A minibinder against a flatworm leucine-rich repeat protein

Target, a disease resistance R13L4/SHOC-2-like LRR domain-containing protein from Platyhelminthes, possibly a single domain of it: MMPSRRHNGLNELTMQSRLMSDEENKTGKKSEWFRLNLFGTLKNFPPSLCSLTYITTLVVKNNHLERLPEELGNLHNLVNLDASHNKISSLPASIGSLIELRSLILNDNKINDLPHEIGHLLNLRHFNLHDNPLRSDVSEVYSDGSEQCIRRMVRFYLERYYIYTRFRSIP

Starting minibinder, 68 residues: MKELFDWIAEQDVIGIVFEPDEEHSTPEQRYWILIVKTRSGLRIEYIVPAEYLPEVKRELRKLLRALG

Predicted complex (target, then binder):
């Protein structure tokens, strides 16, 4: 990735393109890899971007986000989400709809707890919660963030959901 | 894709680059990267498979006209 490329404003905009190969044109092969990276000073994730349902990777690290919108769950093809180095204090319950998610990077935020829908993320392989003010019970389960700890975290939240629904159903 | 370009058009764009993404491309699948910089310090990177070039070029031309 060459993120440092610079241009002298709009009058000096440069576009490089190449012709697609005959093979690329003929196969019509769909890529399972669409990426959107937003770097900067965002305080809110633009809700209109949750309509980009085809993206598989979303990187919004190093912004000033305080939350992620409930519409995030619309991104059902998402495999990788990096929202590290923000000011996020909670995740939307819709996070549980991202069942393809394999990597969830949330280090250096203000998270103390997660929604129990985290227990729905059965494909999660990388889960980074370092440098968050986690509640002591969550912190103990997370421990070192290894894959074994991720399985315990998923189970921990799934069990909390089960217990909660039983109590509300009984009375 | 249109929703992304509509949102970009609302930003104060100061630079645009659109080029092959050699880092992620393989012989079996080619990618291109759109890089947009704004005056507010926002950097947008959008990486797409090459088969979507016609759609990206169409939206990018519209964006460039809107920016004047």
């Amino acid at each position: 990735m060459m993120p440092s490329r610079r241009h002298n404003g709009l009058n000096e905009l440069t576009m490089q393109s190449r012709l697609m190969s005959d093979e690329e044109n003929k196969t019509g092969k769909k890529s399972e890899w669409f990426r959107l990276n937003l770097f900067g000073t965002l305080k809110n994730f633009p809700p209109s971007l949750c309509s980009l349902t085809y993206i598989t990777t979303l990187v919004v690290k190093n912004n000033h986000l305080e939350r992620l919108p409930e519409e995030l769950g619309n991104l059902h093809n998402l495999v990788n989400l990096d929202a590290s180095h923000n000011k996020i204090s909670s995740l939307p319950a819709s996070i549980g709809s991202l069942i393809e998610l394999r990597s969830l990077i949330l280090n250096d935020n203000k998270i103390n707890d997660l929604p129990h829908e985290i227990g729905h993320l059965l494909n999660l392989r990388h889960f980074n919660l370092h440098d968050n003010p986690l509640r002591s019970d969550v912190s103990e389960v997370y421990s070192d963030g290894s894959e074994q700890c991720i399985r315990r975290m998923v189970r921990f939240y799934l069990e909390r959901y089960y217990i909660y629904t039983r109590f509300r159903s009984i009375p | 894709m249109k929703e992304l370009f509509d949102w970009i058009a609302e930003q104060d764009v100061i630079g645009i680059v659109f080029e092959p993404d050699e880092e992620h491309s393989t012989p079996e699948q080619r990618y291109w990267i759109l890089i947009v910089k704004t005056r507010s310090g926002l950097r947008i990177e959008y990486i797409v498979p090459a088969e979507y070039l016609p759609e990206v070029k169409r939206e990018l031309r519209k964006l460039l006209r809107a920016l004047g």

The site lay along the target strand from F34 to F39. Binder strand 3 paired with it, R43, E45 and I47 making backbone hydrogen bonds to target F39, N37 and R35. On binder helix 1, L4 and W7 covered a greasy patch formed by target L36, L38, P46, L49 and L52. Binder V48, P49 and Y52 gathered around target F34, binder Y31 rested on target W33, and binder M1 and Y46 hydrogen-bonded to target Y54. All structures and effects described here were predicted by a model, not measured, and real binding may differ.

The first variant combined P49H and L67H and was predicted to bind worse than the starting baseline. P49, on strand 3, had lain against target F34, whereas histidine found no stable partner. The binder shifted, and its Y46 stopped packing against target Y54. Position 67, on helix 2, made no lasting contact in either form, so losing the proline was the likelier cause.

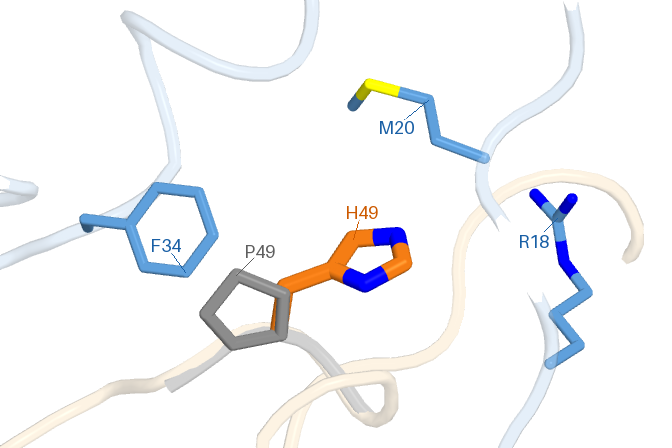
P49H near target R18, M20 and F34, with the old binder laid onto the new pose; the old side chain is gray, the new one orange and target residues blue. These views use one predicted model apiece and draw its polar contacts as dashes; the description keeps to bonds found in a majority of the models.

Together, E23L, I44T and E45D were predicted to be severely damaging. Loop position 23 remained without a steady contact. On strand 3, threonine at 44 still met target L38 but offered that leucine a smaller, more polar surface. Aspartate at 45 kept the backbone pairing with target N37 and lost the side-chain hydrogen bond, plausibly because it is one carbon shorter than glutamate. Either strand substitution could have been responsible.

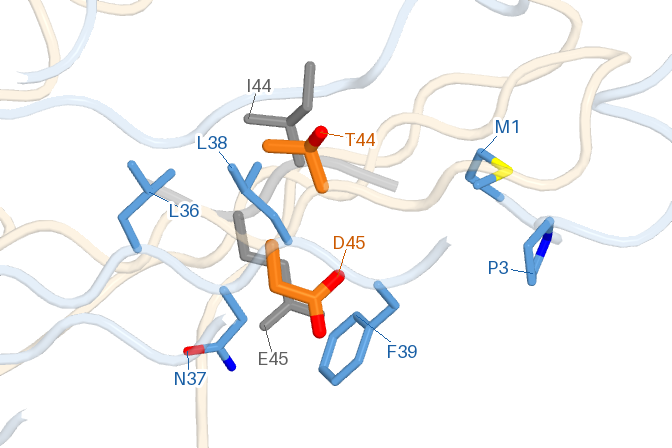
E45D and I44T with target M1, P3, L36, N37, L38 and F39.

K37L with L67M was predicted to be tolerated, and the baseline stayed as it was. Neither position, on strand 2 and helix 2 respectively, held onto the target before or after. Binder Y46 again lost its packing against target Y54, this time at no evident cost.

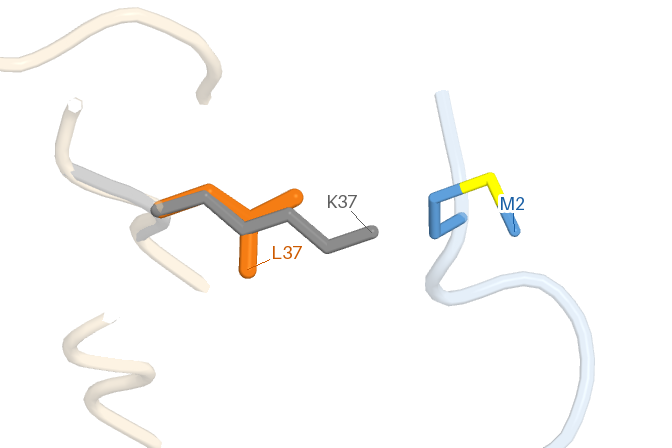
K37L near target M2, with the old binder overlaid on the new pose.

The variant carrying V17H, R43W and Y46Q was far inferior by the score. It could not be placed reliably on the target, so its contacts were unknown. In the baseline, V17 on strand 1 had no stable target partner, R43 paired with and lay against target F39, and Y46 engaged target Y54. A bulky ring at 43, the loss of one at 46, or a polar residue disturbing the fold at 17 might each have contributed.

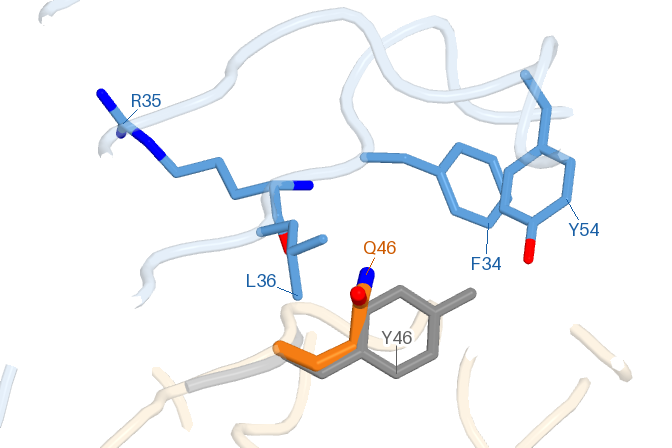
Y46Q with target F34, R35, L36 and Y54, the variant laid onto the earlier pose.

I16L and R30V left predicted binding about the same and were not kept. Position 16, on strand 1, had no regular contact either way. Loop residue R30 had only grazed target E24, and valine gave that up, suggesting that this charge pair mattered little. In the shifted pose, binder Y46 also reached target L36.

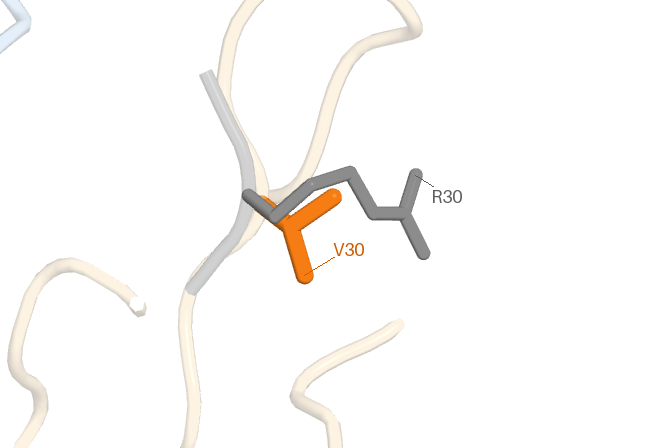
R30V, with the old binder overlaid on the new pose and no target residue near enough to draw.

E23K paired with G41Y came out level with the baseline by the score and was set aside. Lysine at loop position 23 found no lasting partner. At 41, on strand 3, tyrosine merely brushed target F39 and G40, as glycine had, so the added ring brought no real packing.

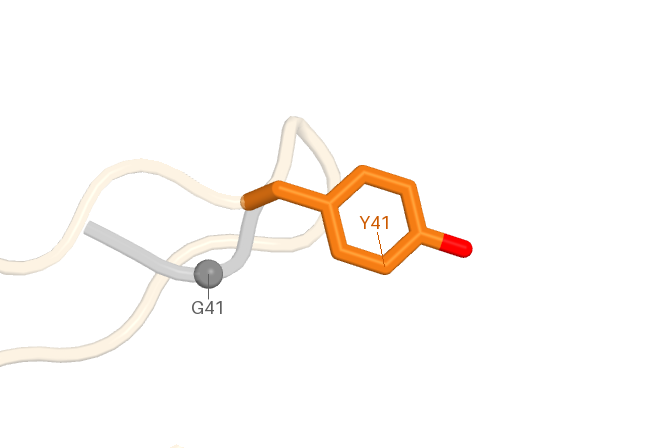
G41Y, with no target residue close enough to be shown.

The loop substitutions T26D and Q29R were predicted to be advantageous, and this variant became the baseline. Q29 had skimmed target S31, while the longer arginine lightly touched target M20, K29 and W33 in a shifted pose. Position 26 made no stable contact before or after. These faint contacts did not explain the gain, and neither substitution could be credited alone.

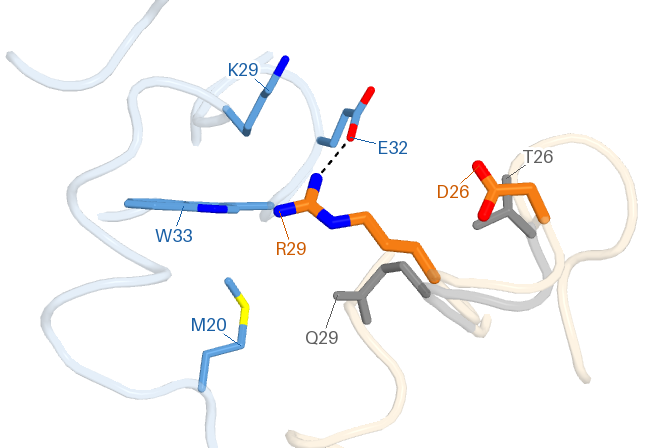
Q29R and T26D with target M20, K29, E32 and W33, the old binder overlaid on the new pose.

With L4Y and E51L, the design was predicted to bind much worse. L4, on helix 1, had sat against target L36 and L52, whereas tyrosine met target L49 and L52. Loop position 51 lost a glancing contact with target L19. The binder gained some packing elsewhere, but its W7 left target L38, and its M1 and Y46 lost their hydrogen bonds to target Y54. Tyrosine may have been too large for the space among the target leucines, displacing the helix.

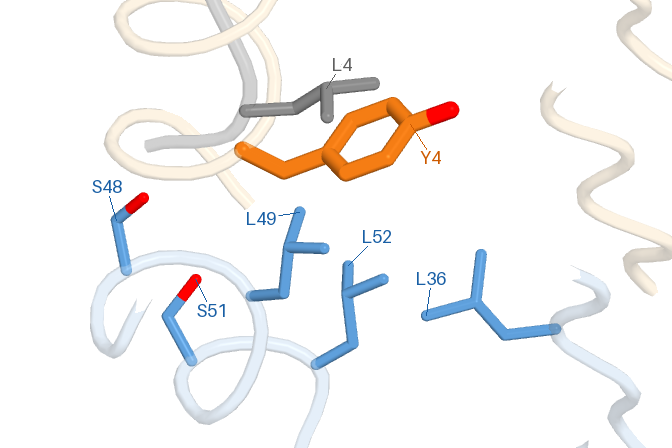
L4Y among target L36, S48, L49, S51 and L52.

R30V with V48R was inferior by the score. Position 30 had no steady contact in either form. Arginine at 48, on strand 3, still lay against target F34, but binder Y46 came away from target Y54 while helix 1 picked up contacts with target L42, L49 and S51. Since R30V had been tolerated in an earlier pair, suspicion fell on V48R, which put a charge into hydrophobic packing.

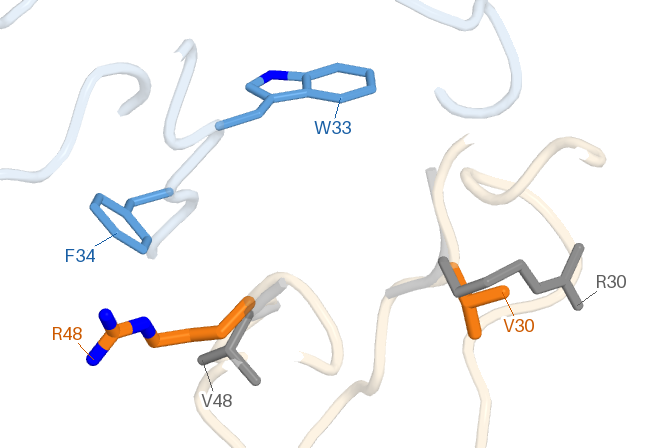
V48R and R30V with target W33 and F34, the old binder overlaid on the new pose.

L4I and Y31F were predicted to be tolerated, leaving the baseline unchanged. Isoleucine kept the helix against target L36 and L52 and added target L49. Phenylalanine at 31, on strand 2, rested on target W33 as tyrosine had. Binder M1 traded its hydrogen bond to target Y54 for packing against target F34. An aliphatic side chain at 4 and a ring at 31 appeared sufficient at this stage.

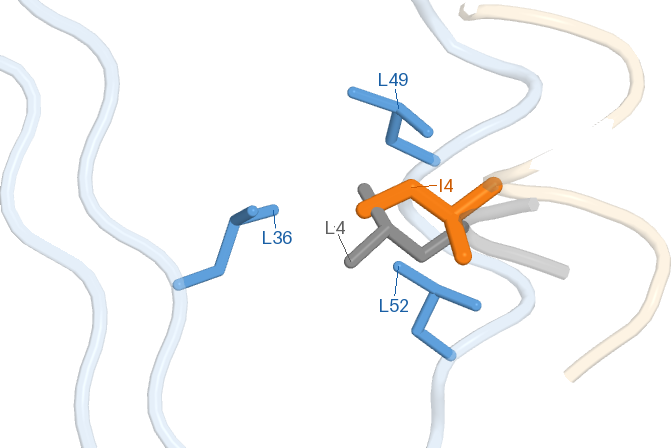
L4I beside target L36, L49 and L52.

The combination of R29E, Y52H and K57M was predicted to be strongly damaging. The light contacts of position 29 moved to target K30 and S31, and position 57 on helix 2 remained without a partner. Histidine at loop position 52 still met target F34, though binder P49 lost its packing against target W33. A smaller, more polar ring may have covered target F34 less well, but the charge reversal at 29 could also have mattered.

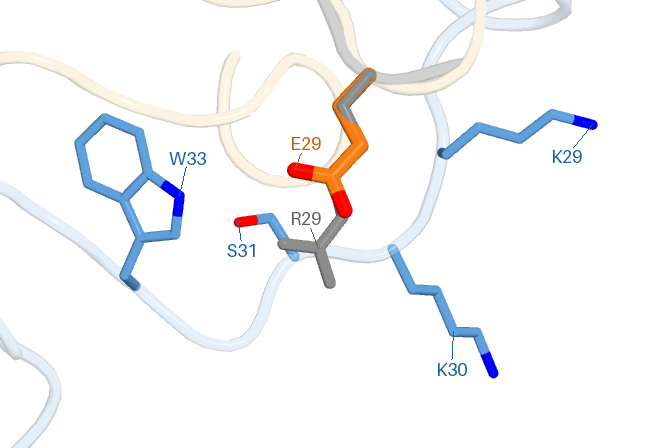
R29E near target K29, K30, S31 and W33, the old binder overlaid on the new pose.

A variant with R29Q, Y46F and R58E was far superior by the score and became the baseline. Position 29 returned to its original glutamine and had no stable contact, nor did position 58 on helix 2 before or after. Phenylalanine at 46 gave up the hydrogen bond to target Y54, kept its packing against target F34 and Y54, and added target L36. This oily environment may suit a ring without a hydroxyl, although Y46F was never tested alone. The gain also showed that arginine at 29 was dispensable.

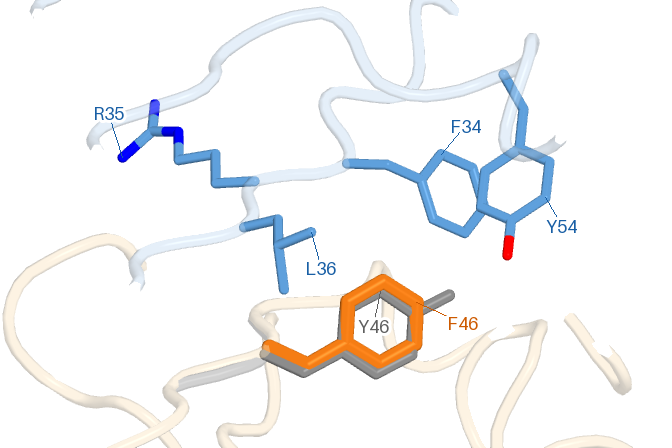
Y46F among target F34, R35, L36 and Y54.

W7L together with E45H was predicted to bind far worse. Leucine on helix 1 retained target P46 and L49 but did not reach target L38 as the broad tryptophan had. Histidine at 45 kept the strand pairing and lost the side-chain hydrogen bond to target N37, just as aspartate had. That repeated loss suggested a need for glutamate, though both replacements came with another interface substitution.

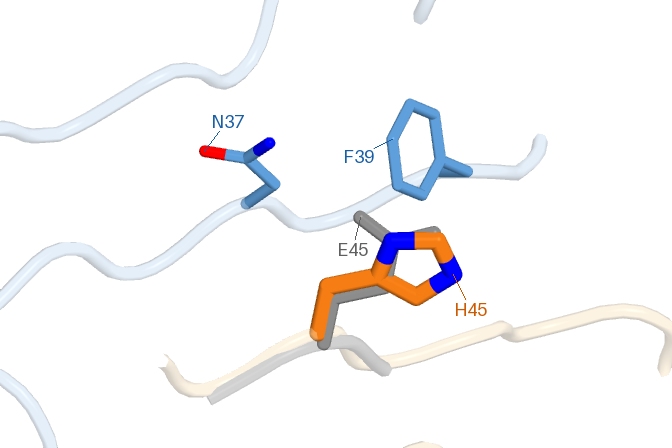
E45H beside target N37 and F39, the old binder overlaid on the new pose.

E3I and E28K made little difference to predicted binding and were not carried forward. On helix 1, E3 had leaned on target S51, and isoleucine lay against target S48 and L52 instead. Lysine at loop position 28 gained only a marginal contact with target E24. Extra hydrophobic surface at position 3 seemed to add little.

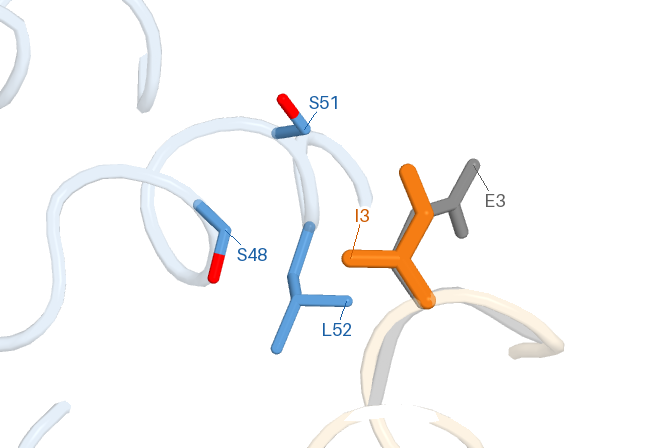
E3I near target S48, S51 and L52, the old binder overlaid on the new pose.

V48F with E51R was predicted to bind better and was adopted as the baseline. Loop residue E51 had sat close to the like charge of target E32, and arginine replaced that likely repulsion with packing and a salt bridge. Phenylalanine at 48 kept the contact with target F34, now between aromatic residues. Binder H24 gained packing against target W33, binder Y31 a hydrogen bond to that residue's backbone, and binder M1 a contact with target F34, while binder L4 and F46 left target L36. The salt bridge was the clearest explanation, but its share could not be separated from that of the new ring.

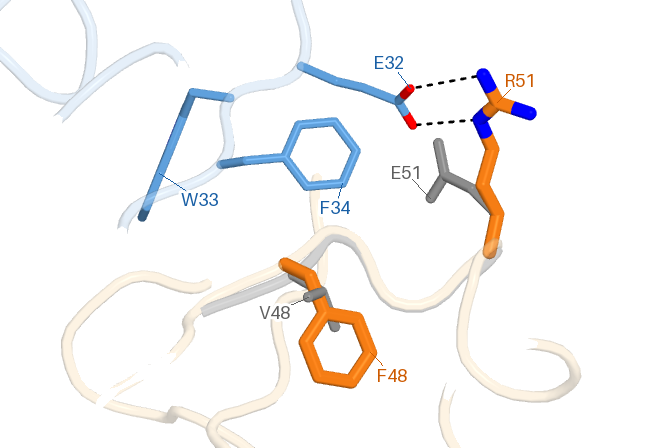
E51R and V48F with target E32, W33 and F34, the old binder overlaid on the new pose.

F48I and R51D were predicted to be highly damaging. Isoleucine still met target F34, but aspartate removed the salt bridge and returned a negative charge to the neighborhood of target E32. The shifted binder regained contacts with target L36 and the M1 hydrogen bond to target Y54, which did not compensate. The result fitted a preference for positive charge at 51, though losing the ring at 48 may have added to the cost.

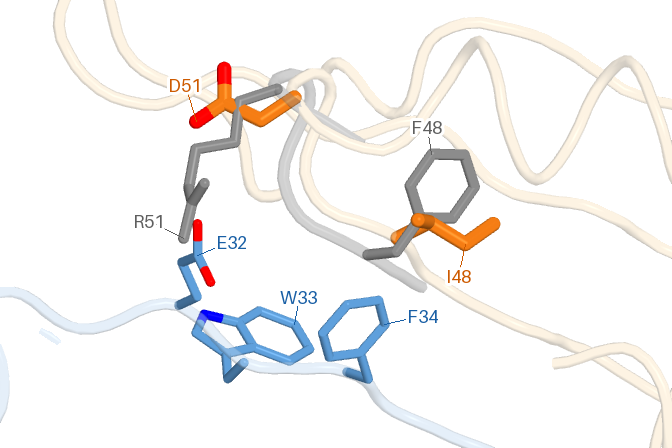
R51D and F48I with target E32, W33 and F34.

The best design carried T26D, Y46F, V48F, E51R and R58E. It had a confidently modelled interface and was predicted to bind far better than the start.

Final sequence: MKELFDWIAEQDVIGIVFEPDEEHSDPEQRYWILIVKTRSGLRIEFIFPARYLPEVKEELRKLLRALG

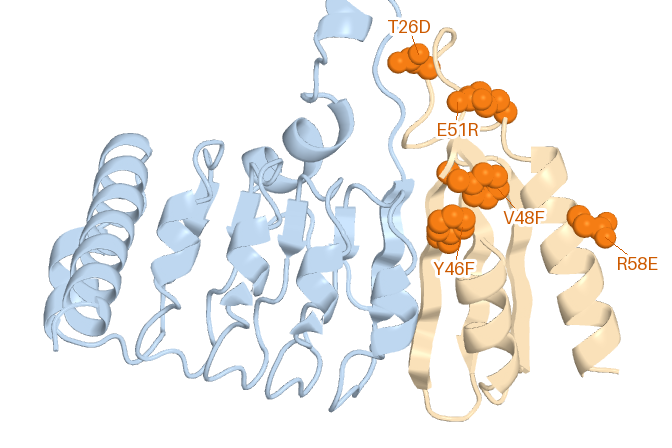
The whole final complex, with the target pale blue, the binder pale orange and side chains that differ from the start as orange spheres.

The predictions favored a binder that pairs a strand with target R35, N37 and F39 through positions 47, 45 and 43. Along that strand they favored isoleucine at 44 against target L38, glutamate at 45 to hydrogen-bond with target N37, and phenylalanine at 46 against target F34 and Y54. The best design surrounded target F34 with binder F48, P49 and Y52, placed an aromatic ring at 31 on target W33, and met target E32 with arginine at 51. On helix 1, leucine or isoleucine at 4 and tryptophan at 7 suited the target's leucine patch.

Because substitutions came in groups, the things to avoid remained inferences: an acid at 51, a charge at 48, tyrosine at 4, a smaller side chain at 7, more polar residues at 44, 46, 49 or 52, and any replacement at 45 that gives up the side-chain hydrogen bond to target N37.